Minibinder substitutions against a DUF695 domain-containing protein

Target, a DUF695 domain-containing protein from Atheliaceae (possibly one domain of it): MSFDPLPEHLMPVPGTRILPPVLHYGYAVPLDRIMSLDVLRPTPKRASPSTFLIARTVRQASEWLQENVFKARVVTATVMDDQAKFVFSLYTNYTAEERNGRADVCAVEEKVRDWLSTEGVDMEAKWYVDGDDWYWRWATASR

Starting binder, 69 residues: MKELISKIIFLIVSGDYEELPKFIKENKEDVEKLVDRLKDFIKKNPDSFSVRRLKKLLKFIKKALDEVQ

The predicted pose of the binder on its target:
């Protein structure tokens, strides 16, 4: 599920007791595209599609991309979508006021877009609902 | 069926908890079929990447069904 633009009522309001879901502004990549990067990874080819192995492999791929391609830290997250997807997250609805327009964020975005272009992946940034924090919560609730 | 799931998730994400029970009541038969399909998917695919979020979705739907009566 994605939005363009972000609805105003999904922006957090300081001091409220119930917090909106987390939404990521960034670029979504299908899981199968991430899993196909084995030529770029130092780890052995995956033998089993278990949830744990998939998560470890995605983390390893993300770490390799950050170290060797992006040369920058890039947040990755799962998203609420009918296809398994991961987002390269530039910022969230909770950090947008601080991070939108910053030079370091723009530089990271450019590197992510360049890589997506070489991979032939959709280069449209959108607001994606976080896969774990996709519902409204009490401000003191933590998991 | 994807449209039904998408609408329910949209209402939860938007925090439209006045409209969510109305929508479920208006579509009760289809929502009950959806619940059965999601339970079946989880049973057949316990290791699926989606299982945790589908279980949470089912909890929201079941709570709303109980409240709609």
């Amino acid at each position: 599920m994605s939005f363009d633009p972000l609805p105003e009522h999904l922006m957090p309001v300081p001091g409220t007791r119930i917090l909106p879901p987390v939404l990521h502004y960034g670029y979504a990549v299908p899981l199968d595209r991430i899993m196909s990067l084995d030529v770029l990874r130092p780890t052995p080819k995956r033998a089993s599609p278990s949830t744990f192995l998939i998560a470890r492999t995605v983390r390893q791929a993300s770490e390799w991309l950050q170290e060797n391609v992006f040369k920058a830290r890039v947040v990755t997250a799962t998203v609420m979508d009918d296809q398994a997807k991961f987002v390269f997250s530039l910022y969230t609805n909770y950090t947008a006021e601080e991070r939108n327009g910053r030079a370091d964020v723009c530089a990271v975005e450019e590197k992510v877009r360049d890589w997506l272009s070489t991979e032939g992946v959709d280069m449209e940034a959108k607001w994606y609902v976080d896969g774990d924090d996709w519902y409204w919560r009490w401000a003191t609730a933590s998991r | 069926m994807k449209e039904l799931i998408s609408k329910i998730i949209f209402l939860i994400v938007s925090g439209d908890y006045e409209e969510l029970p109305k929508f479920i009541k208006e579509n009760k038969e289809d929502v009950e079929k959806l619940v059965d399909r999601l339970k079946d998917f989880i049973k057949k695919n316990p290791d699926s990447f989606s299982v945790r979020r589908l279980k949470k979705l089912l909890k929201f739907i079941k709570k709303a069904l109980d409240e709609v009566q």

The site combined the target's N-terminal residues (M1, F3, H9), a loop bearing M80 and D82, a helix around T51, and a loop bearing D132, W134, Y135 and W136. The binder faced it with helix 1, helix 3 and the loop before helix 3. All structures and binding effects here are model predictions, not experimental findings. Each design was made from the running best and compared with it.

1. V13P replaced a helix 1 valine that packed against target M1, F3, V129 and W134 and made a backbone hydrogen bond to W136. The design scored far below the starting binder and could not be placed reliably on the target. Proline lacks a backbone NH and probably distorted the helix at the heart of the interface.

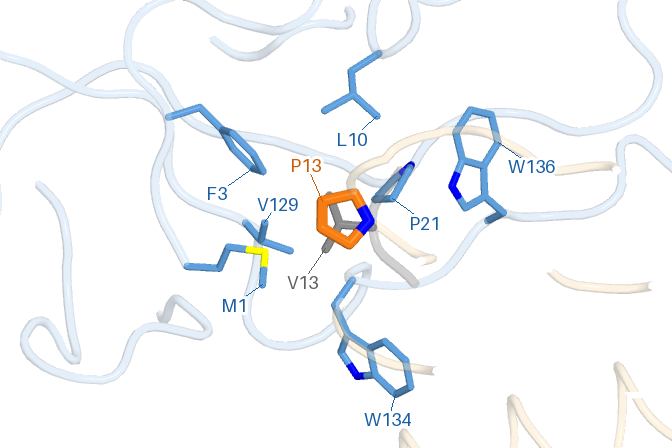
V13P beside target M1, F3, V129, W134 and W136, with the old side chain gray, the new one orange and target residues blue. Dashes in these pictures mark polar contacts in a single prediction; only those that persist from model to model count as bonds in the text.

2. L57P changed a helix 3 leucine that rested on target W134. The substitution was computed to be strongly unfavorable, and the model found no dependable binding arrangement. A mid-helix proline likely disrupted helix 3 as well as removing the leucine's nonpolar contact.

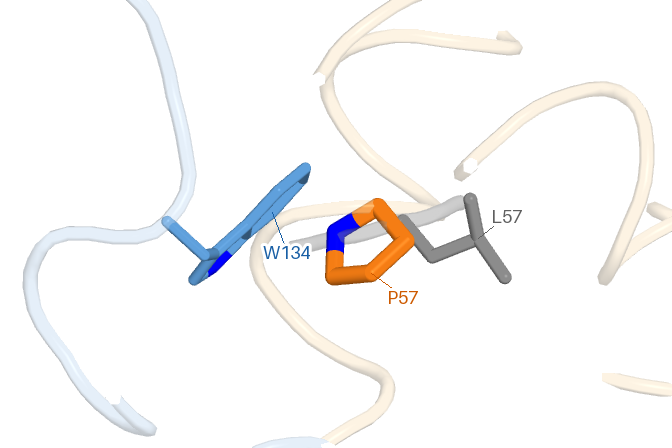
L57P beside target W134.

3. I12W/R53F/K56M altered binder I12 and K56, both lying against target W134 and Y135, and R53, which touched M80 and hydrogen-bonded to the V79 backbone. This design underperformed badly in silico, with its position on the target left uncertain. Crowding by the new rings is plausible, but no single substitution could be blamed.

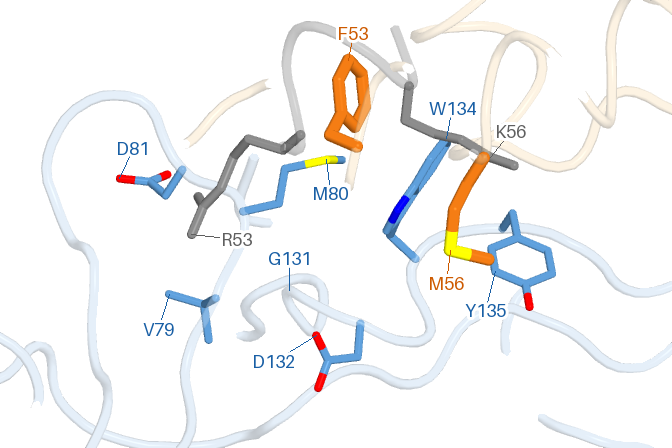
R53F and K56M among target V79, M80, W134 and Y135.

4. I9Q put a polar amide in place of a helix 1 isoleucine that contacted target M1 and M80. It scored above the starting binder and became the running best. Q9 retained only the M80 contact, while binder R53 gave up its hydrogen bond to V79 and settled against W134. The unbranched glutamine may have let its neighbors fit better, though the contacts did not establish why.

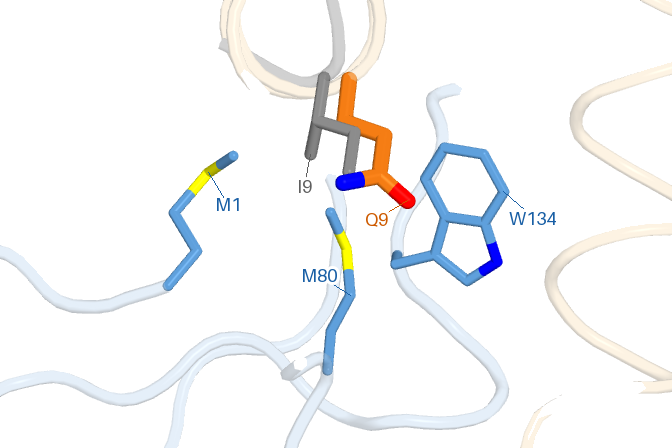
I9Q with target M1, M80 and W134.

5. S6G removed a helix 1 side chain that only grazed target M1. The design scored level with the running best and was not kept. G6 grazed M1 too, suggesting that the serine had contributed little.

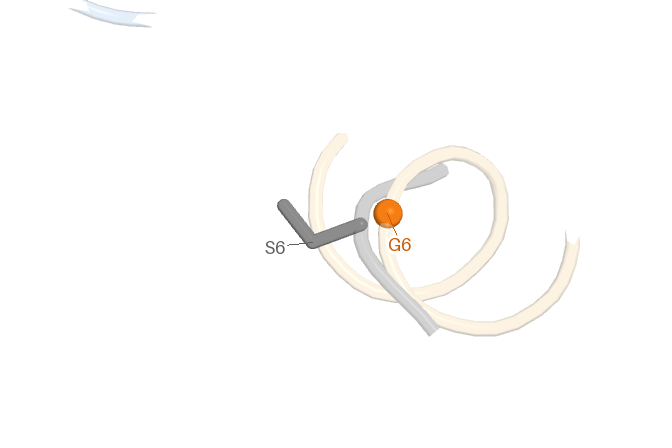
S6G, with no target residue near enough to be drawn.

6. K2R/S48T/L57E changed binder K2 and S48, in marginal contact with target D82 and T51 respectively, and L57, which lay on W134. The result was far inferior by the score. R2 had no lasting contact and T48 remained marginal; E57 still met W134, but binder V13 no longer did. A carboxylate is costly to bury against a tryptophan, making L57E the likeliest cause, although it was not tested alone.

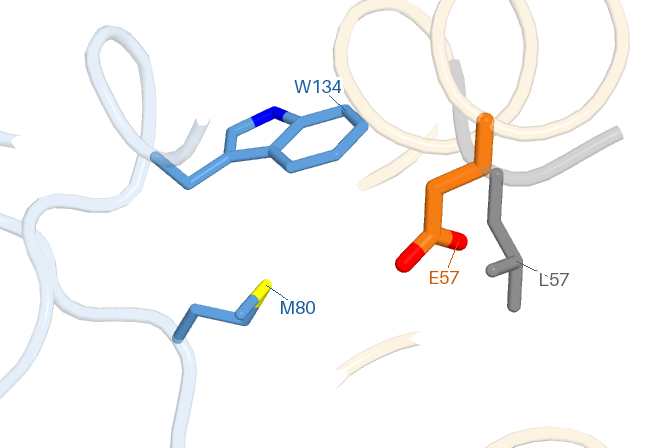
L57E near target M80 and W134.

7. F49K exchanged a loop phenylalanine, then resting on target I54, for lysine. It underperformed the running best in silico. K49 lay against target F52 instead, and the backbone hydrogen bond between binder D47 and target T51 was lost. A charged, flexible side chain probably seated the loop less well on this largely nonpolar patch.

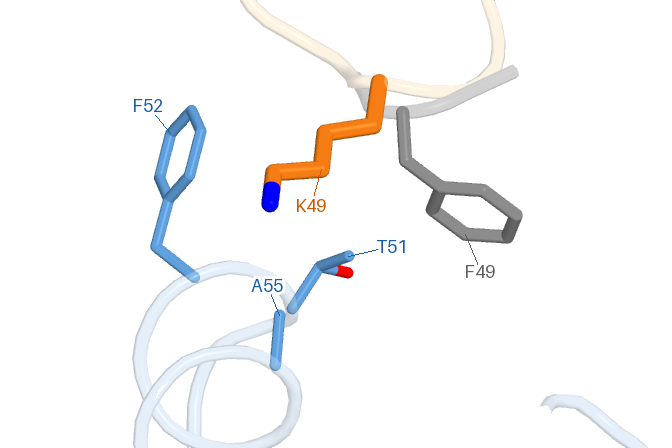
F49K with target T51, F52 and A55, the old binder overlaid on the new pose.

8. F60Y added a hydroxyl to the helix 3 ring that packed against target Y135. The design scored far below the running best. Y60 still contacted Y135, so the contacts did not explain the drop; the hydroxyl may have lacked room or a hydrogen-bonding partner.

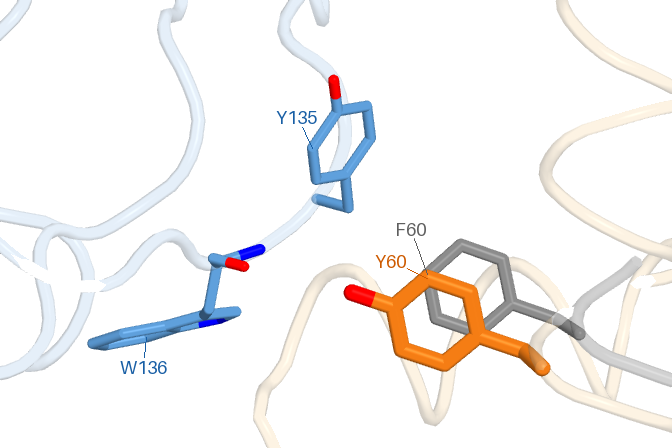
F60Y beside target Y135 and W136.

9. S14M/P21R/K44E changed binder S14, which made a backbone hydrogen bond to target H9, and two helix 2 residues without persistent target contact. The combination was computed to be favorable and became the running best, carrying I9Q with it. M14 kept the hydrogen bond and added packing against target F3, P7 and H9, while R21 and E44 stayed off the interface. Methionine's long nonpolar chain suits that surface, but removing a helix proline could also have helped, and the effects were not separated.

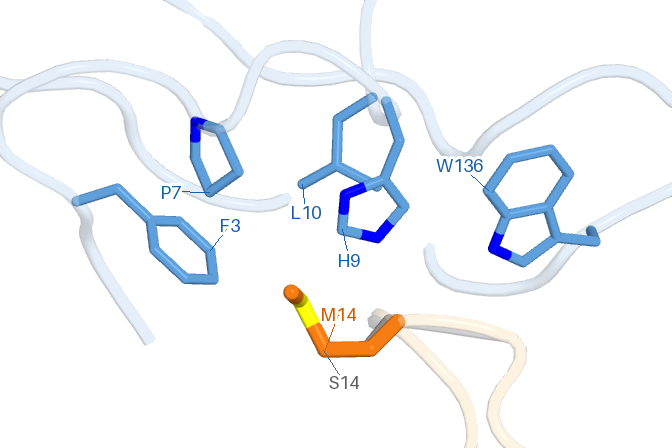
S14M among target F3, P7, H9, L10 and W136.

10. R53S shortened the helix 3 arginine that lay against target M80 and W134. It was inferior by the score. S53 only brushed M80, G131 and W134, which suggests that arginine's long aliphatic stem had been filling useful space.

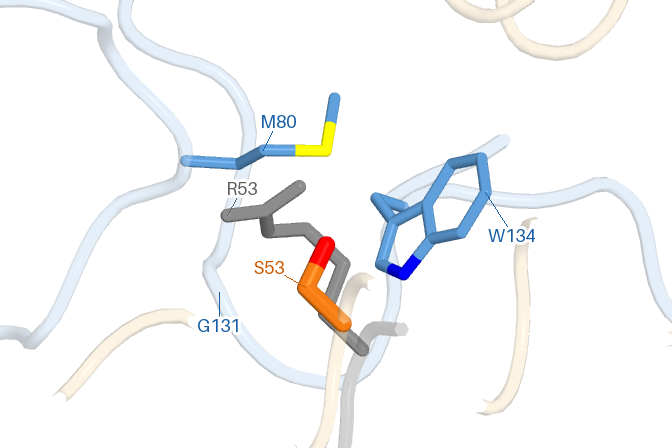
R53S with target M80, G131 and W134.

11. F10Y/R37Y/K56M involved binder F10, on target M1 and F3; R37, away from the interface; and K56, on W134 and Y135. The design was computed to be neutral and was set aside. Y10 and M56 preserved their predecessors' contacts, and Y37 gained none, consistent with an essentially unchanged interface.

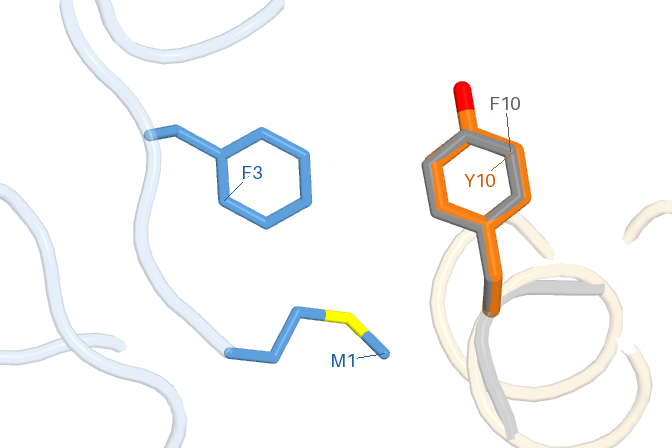
F10Y beside target M1 and F3.

12. V13F enlarged the valine seated among target M1, F3, V129 and W134. It scored below the running best. F13 reached target L10, P21 and L23 and kept the W136 backbone bond, but left W134. Binder F10 lost target F3, and M14 lost both F3 and P7, although Q9 gained W134 and F49 gained K85. The ring seemed too large, making its new contacts at its neighbors' expense.

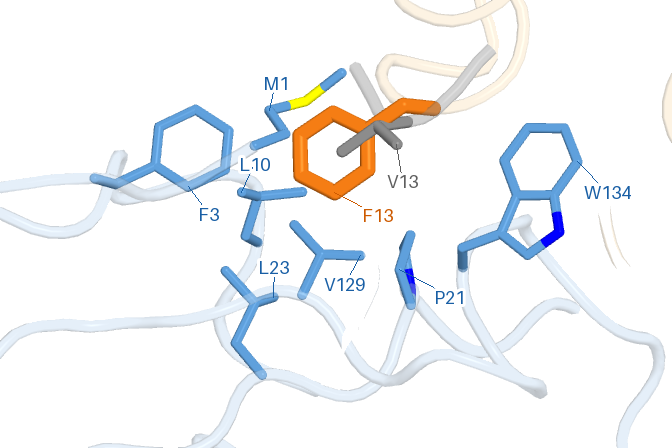
V13F among target M1, F3, L10, P21, L23, V129 and W134.

13. K56M, now alone, replaced the lysine lying along target W134 and Y135. It performed on a par with the running best in silico and was not adopted. M56 touched the same rings, so a long aliphatic chain apparently sufficed, with or without a charge. This also pointed to I12W or R53F as the likelier trouble in design 3.

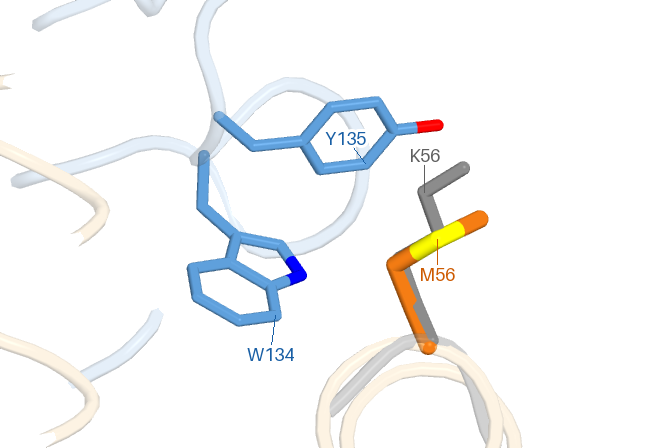
K56M against target W134 and Y135.

14. S6K/F10Y/F49L changed binder S6, at the fringe of target M1 and D82; F10, on M1 and F3; and F49, now on T51, I54 and F86. By the score it was about equal to the running best, which stayed. K6 formed a salt bridge with D82, Y10 held its contacts, and L49 kept only T51. The salt bridge may have been worth little, as exposed ones often are, or offset by lost packing.

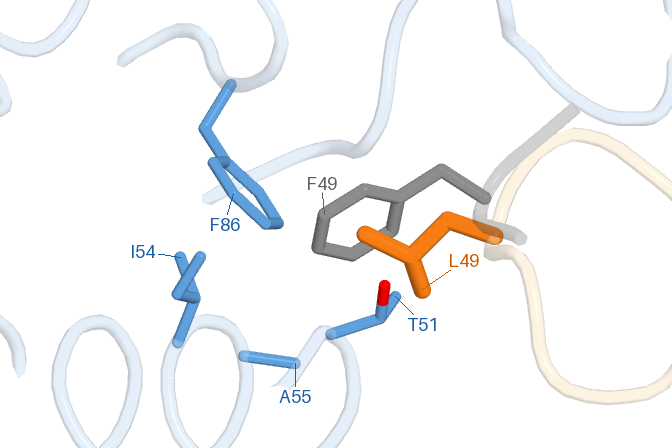
F49L with target T51, I54, A55 and F86.

15. F49L alone reduced the side chain that touched target T51, I54 and F86. This too scored level and was not retained. L49 contacted only T51, so the ring's extra reach appeared dispensable, and the salt bridge in design 14 had probably added little. Set beside F49K, the result suggested that nonpolar character mattered more than aromaticity here.

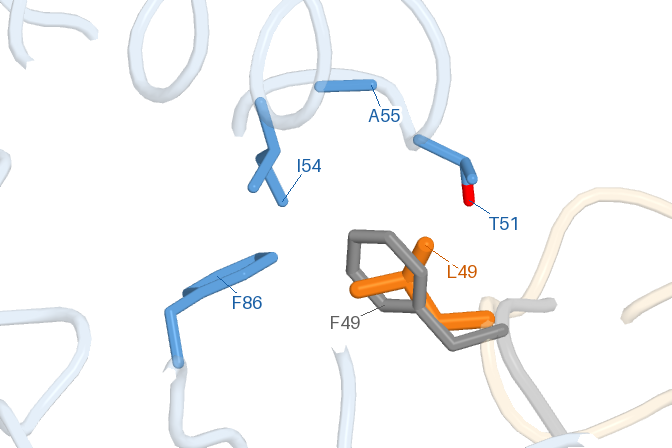
F49L near target T51, I54, A55 and F86.

16. Y17F/R53Q/A64V altered binder Y17, which skimmed target W136; R53, on M80 and W134; and A64, which had no stable target contact. The set was computed to be highly unfavorable. F17 packed against W136, binder I12 gained a backbone hydrogen bond to it, and V64 remained out of contact. Q53 touched M80 and G131 but not W134. That loss echoed the weakened packing of R53S, though the other substitutions could have contributed.

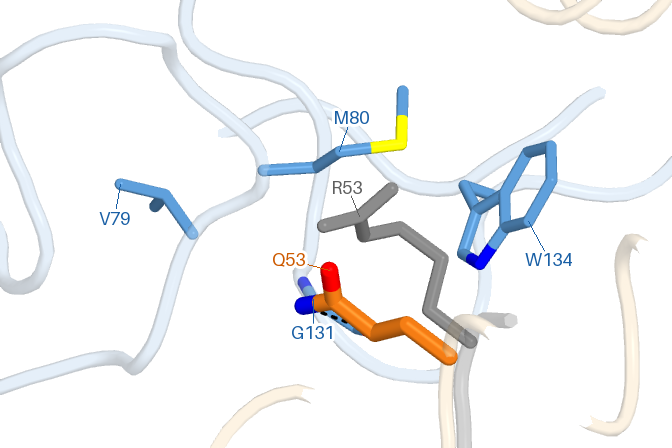
R53Q with target V79, M80, G131 and W134.

17. K2L/Q9W/R53N replaced binder K2, by now clear of the target; Q9, on target M80; and R53, on M80 and W134. The design greatly underperformed the running best in silico. L2 stayed clear, W9 spread over M1, M80 and W134, and N53 traded packing for a hydrogen bond to W134. Binder F49 and F60 also picked up target K85 and W134, respectively. Bulk at position 9 or the loss of arginine may have outweighed these additions.

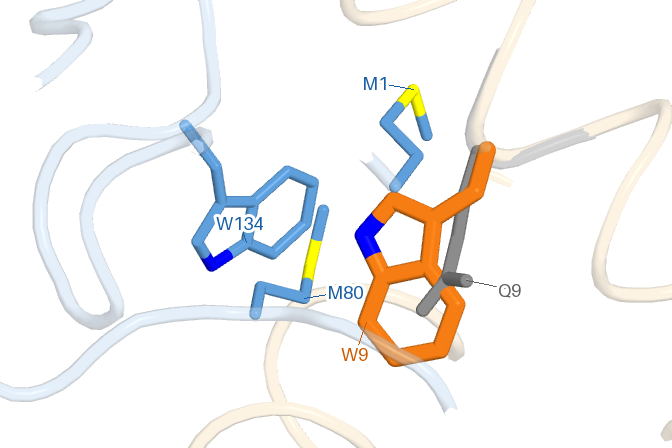
Q9W among target M1, M80 and W134.

18. F10Y alone added a hydroxyl to the ring on target M1 and F3. It was computed to make no appreciable difference and was not carried forward. Y10 kept both contacts, and its hydroxyl presumably found room that the one at position 60 had not.

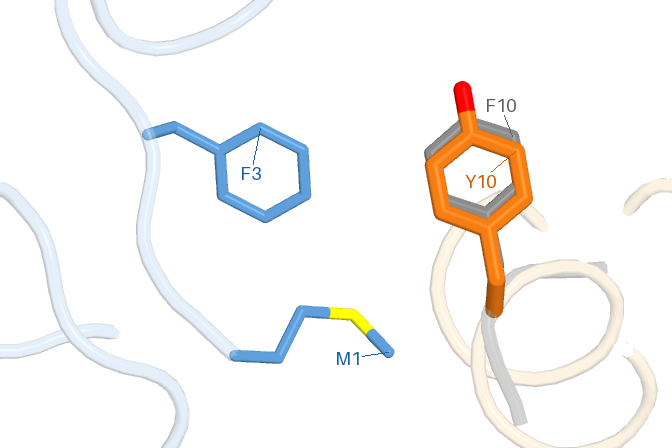
F10Y against target M1 and F3.

19. S48N changed a binder loop serine that scarcely reached target T51. The design scored about the same as the running best, which was retained. N48 remained peripheral, and a new contact between binder F49 and target K85 brought no evident benefit.

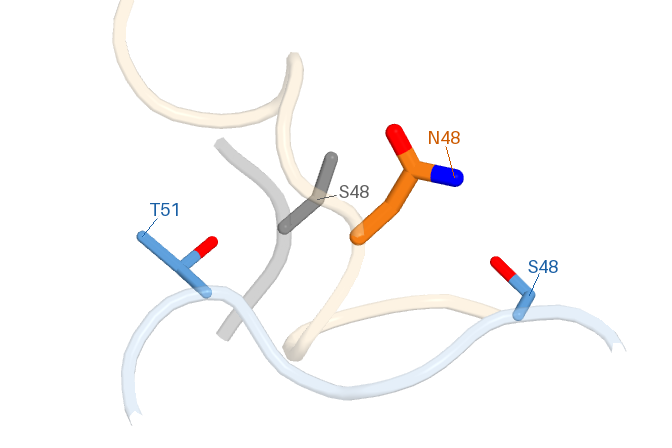
Binder substitution S48N near target S48 and T51.

The overall best was design 9, carrying I9Q/S14M/P21R/K44E. It scored far above the starting binder and had a confidently predicted interface.

Final binder: MKELISKIQFLIVMGDYEELRKFIKENKEDVEKLVDRLKDFIKENPDSFSVRRLKKLLKFIKKALDEVQ

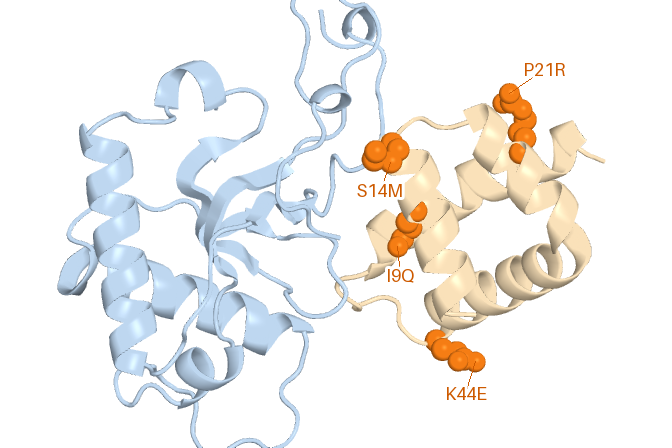
The final complex, with the target pale blue, the binder pale orange and side chains that differ from the start shown as orange spheres.

The predictions favored a mostly nonpolar interface built around target W134 and Y135 and the N-terminal M1 and F3. On binder helix 1, this meant a compact valine at 13, phenylalanine or tyrosine at 10, and glutamine rather than isoleucine at 9. Methionine at 14 extended the packing toward target P7 and H9, though it was tested only in combination. I12 lay against target W134 and Y135 and was never changed alone.

On helix 3, the predictions favored arginine at 53, leucine at 57 and phenylalanine at 60, with either lysine or methionine at 56. Binder R52 formed a salt bridge with target D132 but was never varied. Loop position 49 suited a hydrophobic residue, phenylalanine or leucine, while positions 6 and 48 appeared tolerant.

The changes to avoid, by these predictions, were proline in the contact helices, a ring at 13, lysine at 49, a hydroxyl on the ring at 60, shortening R53, and probably an acid at 57. Additional contacts did not reliably raise predicted binding, especially when they displaced existing packing.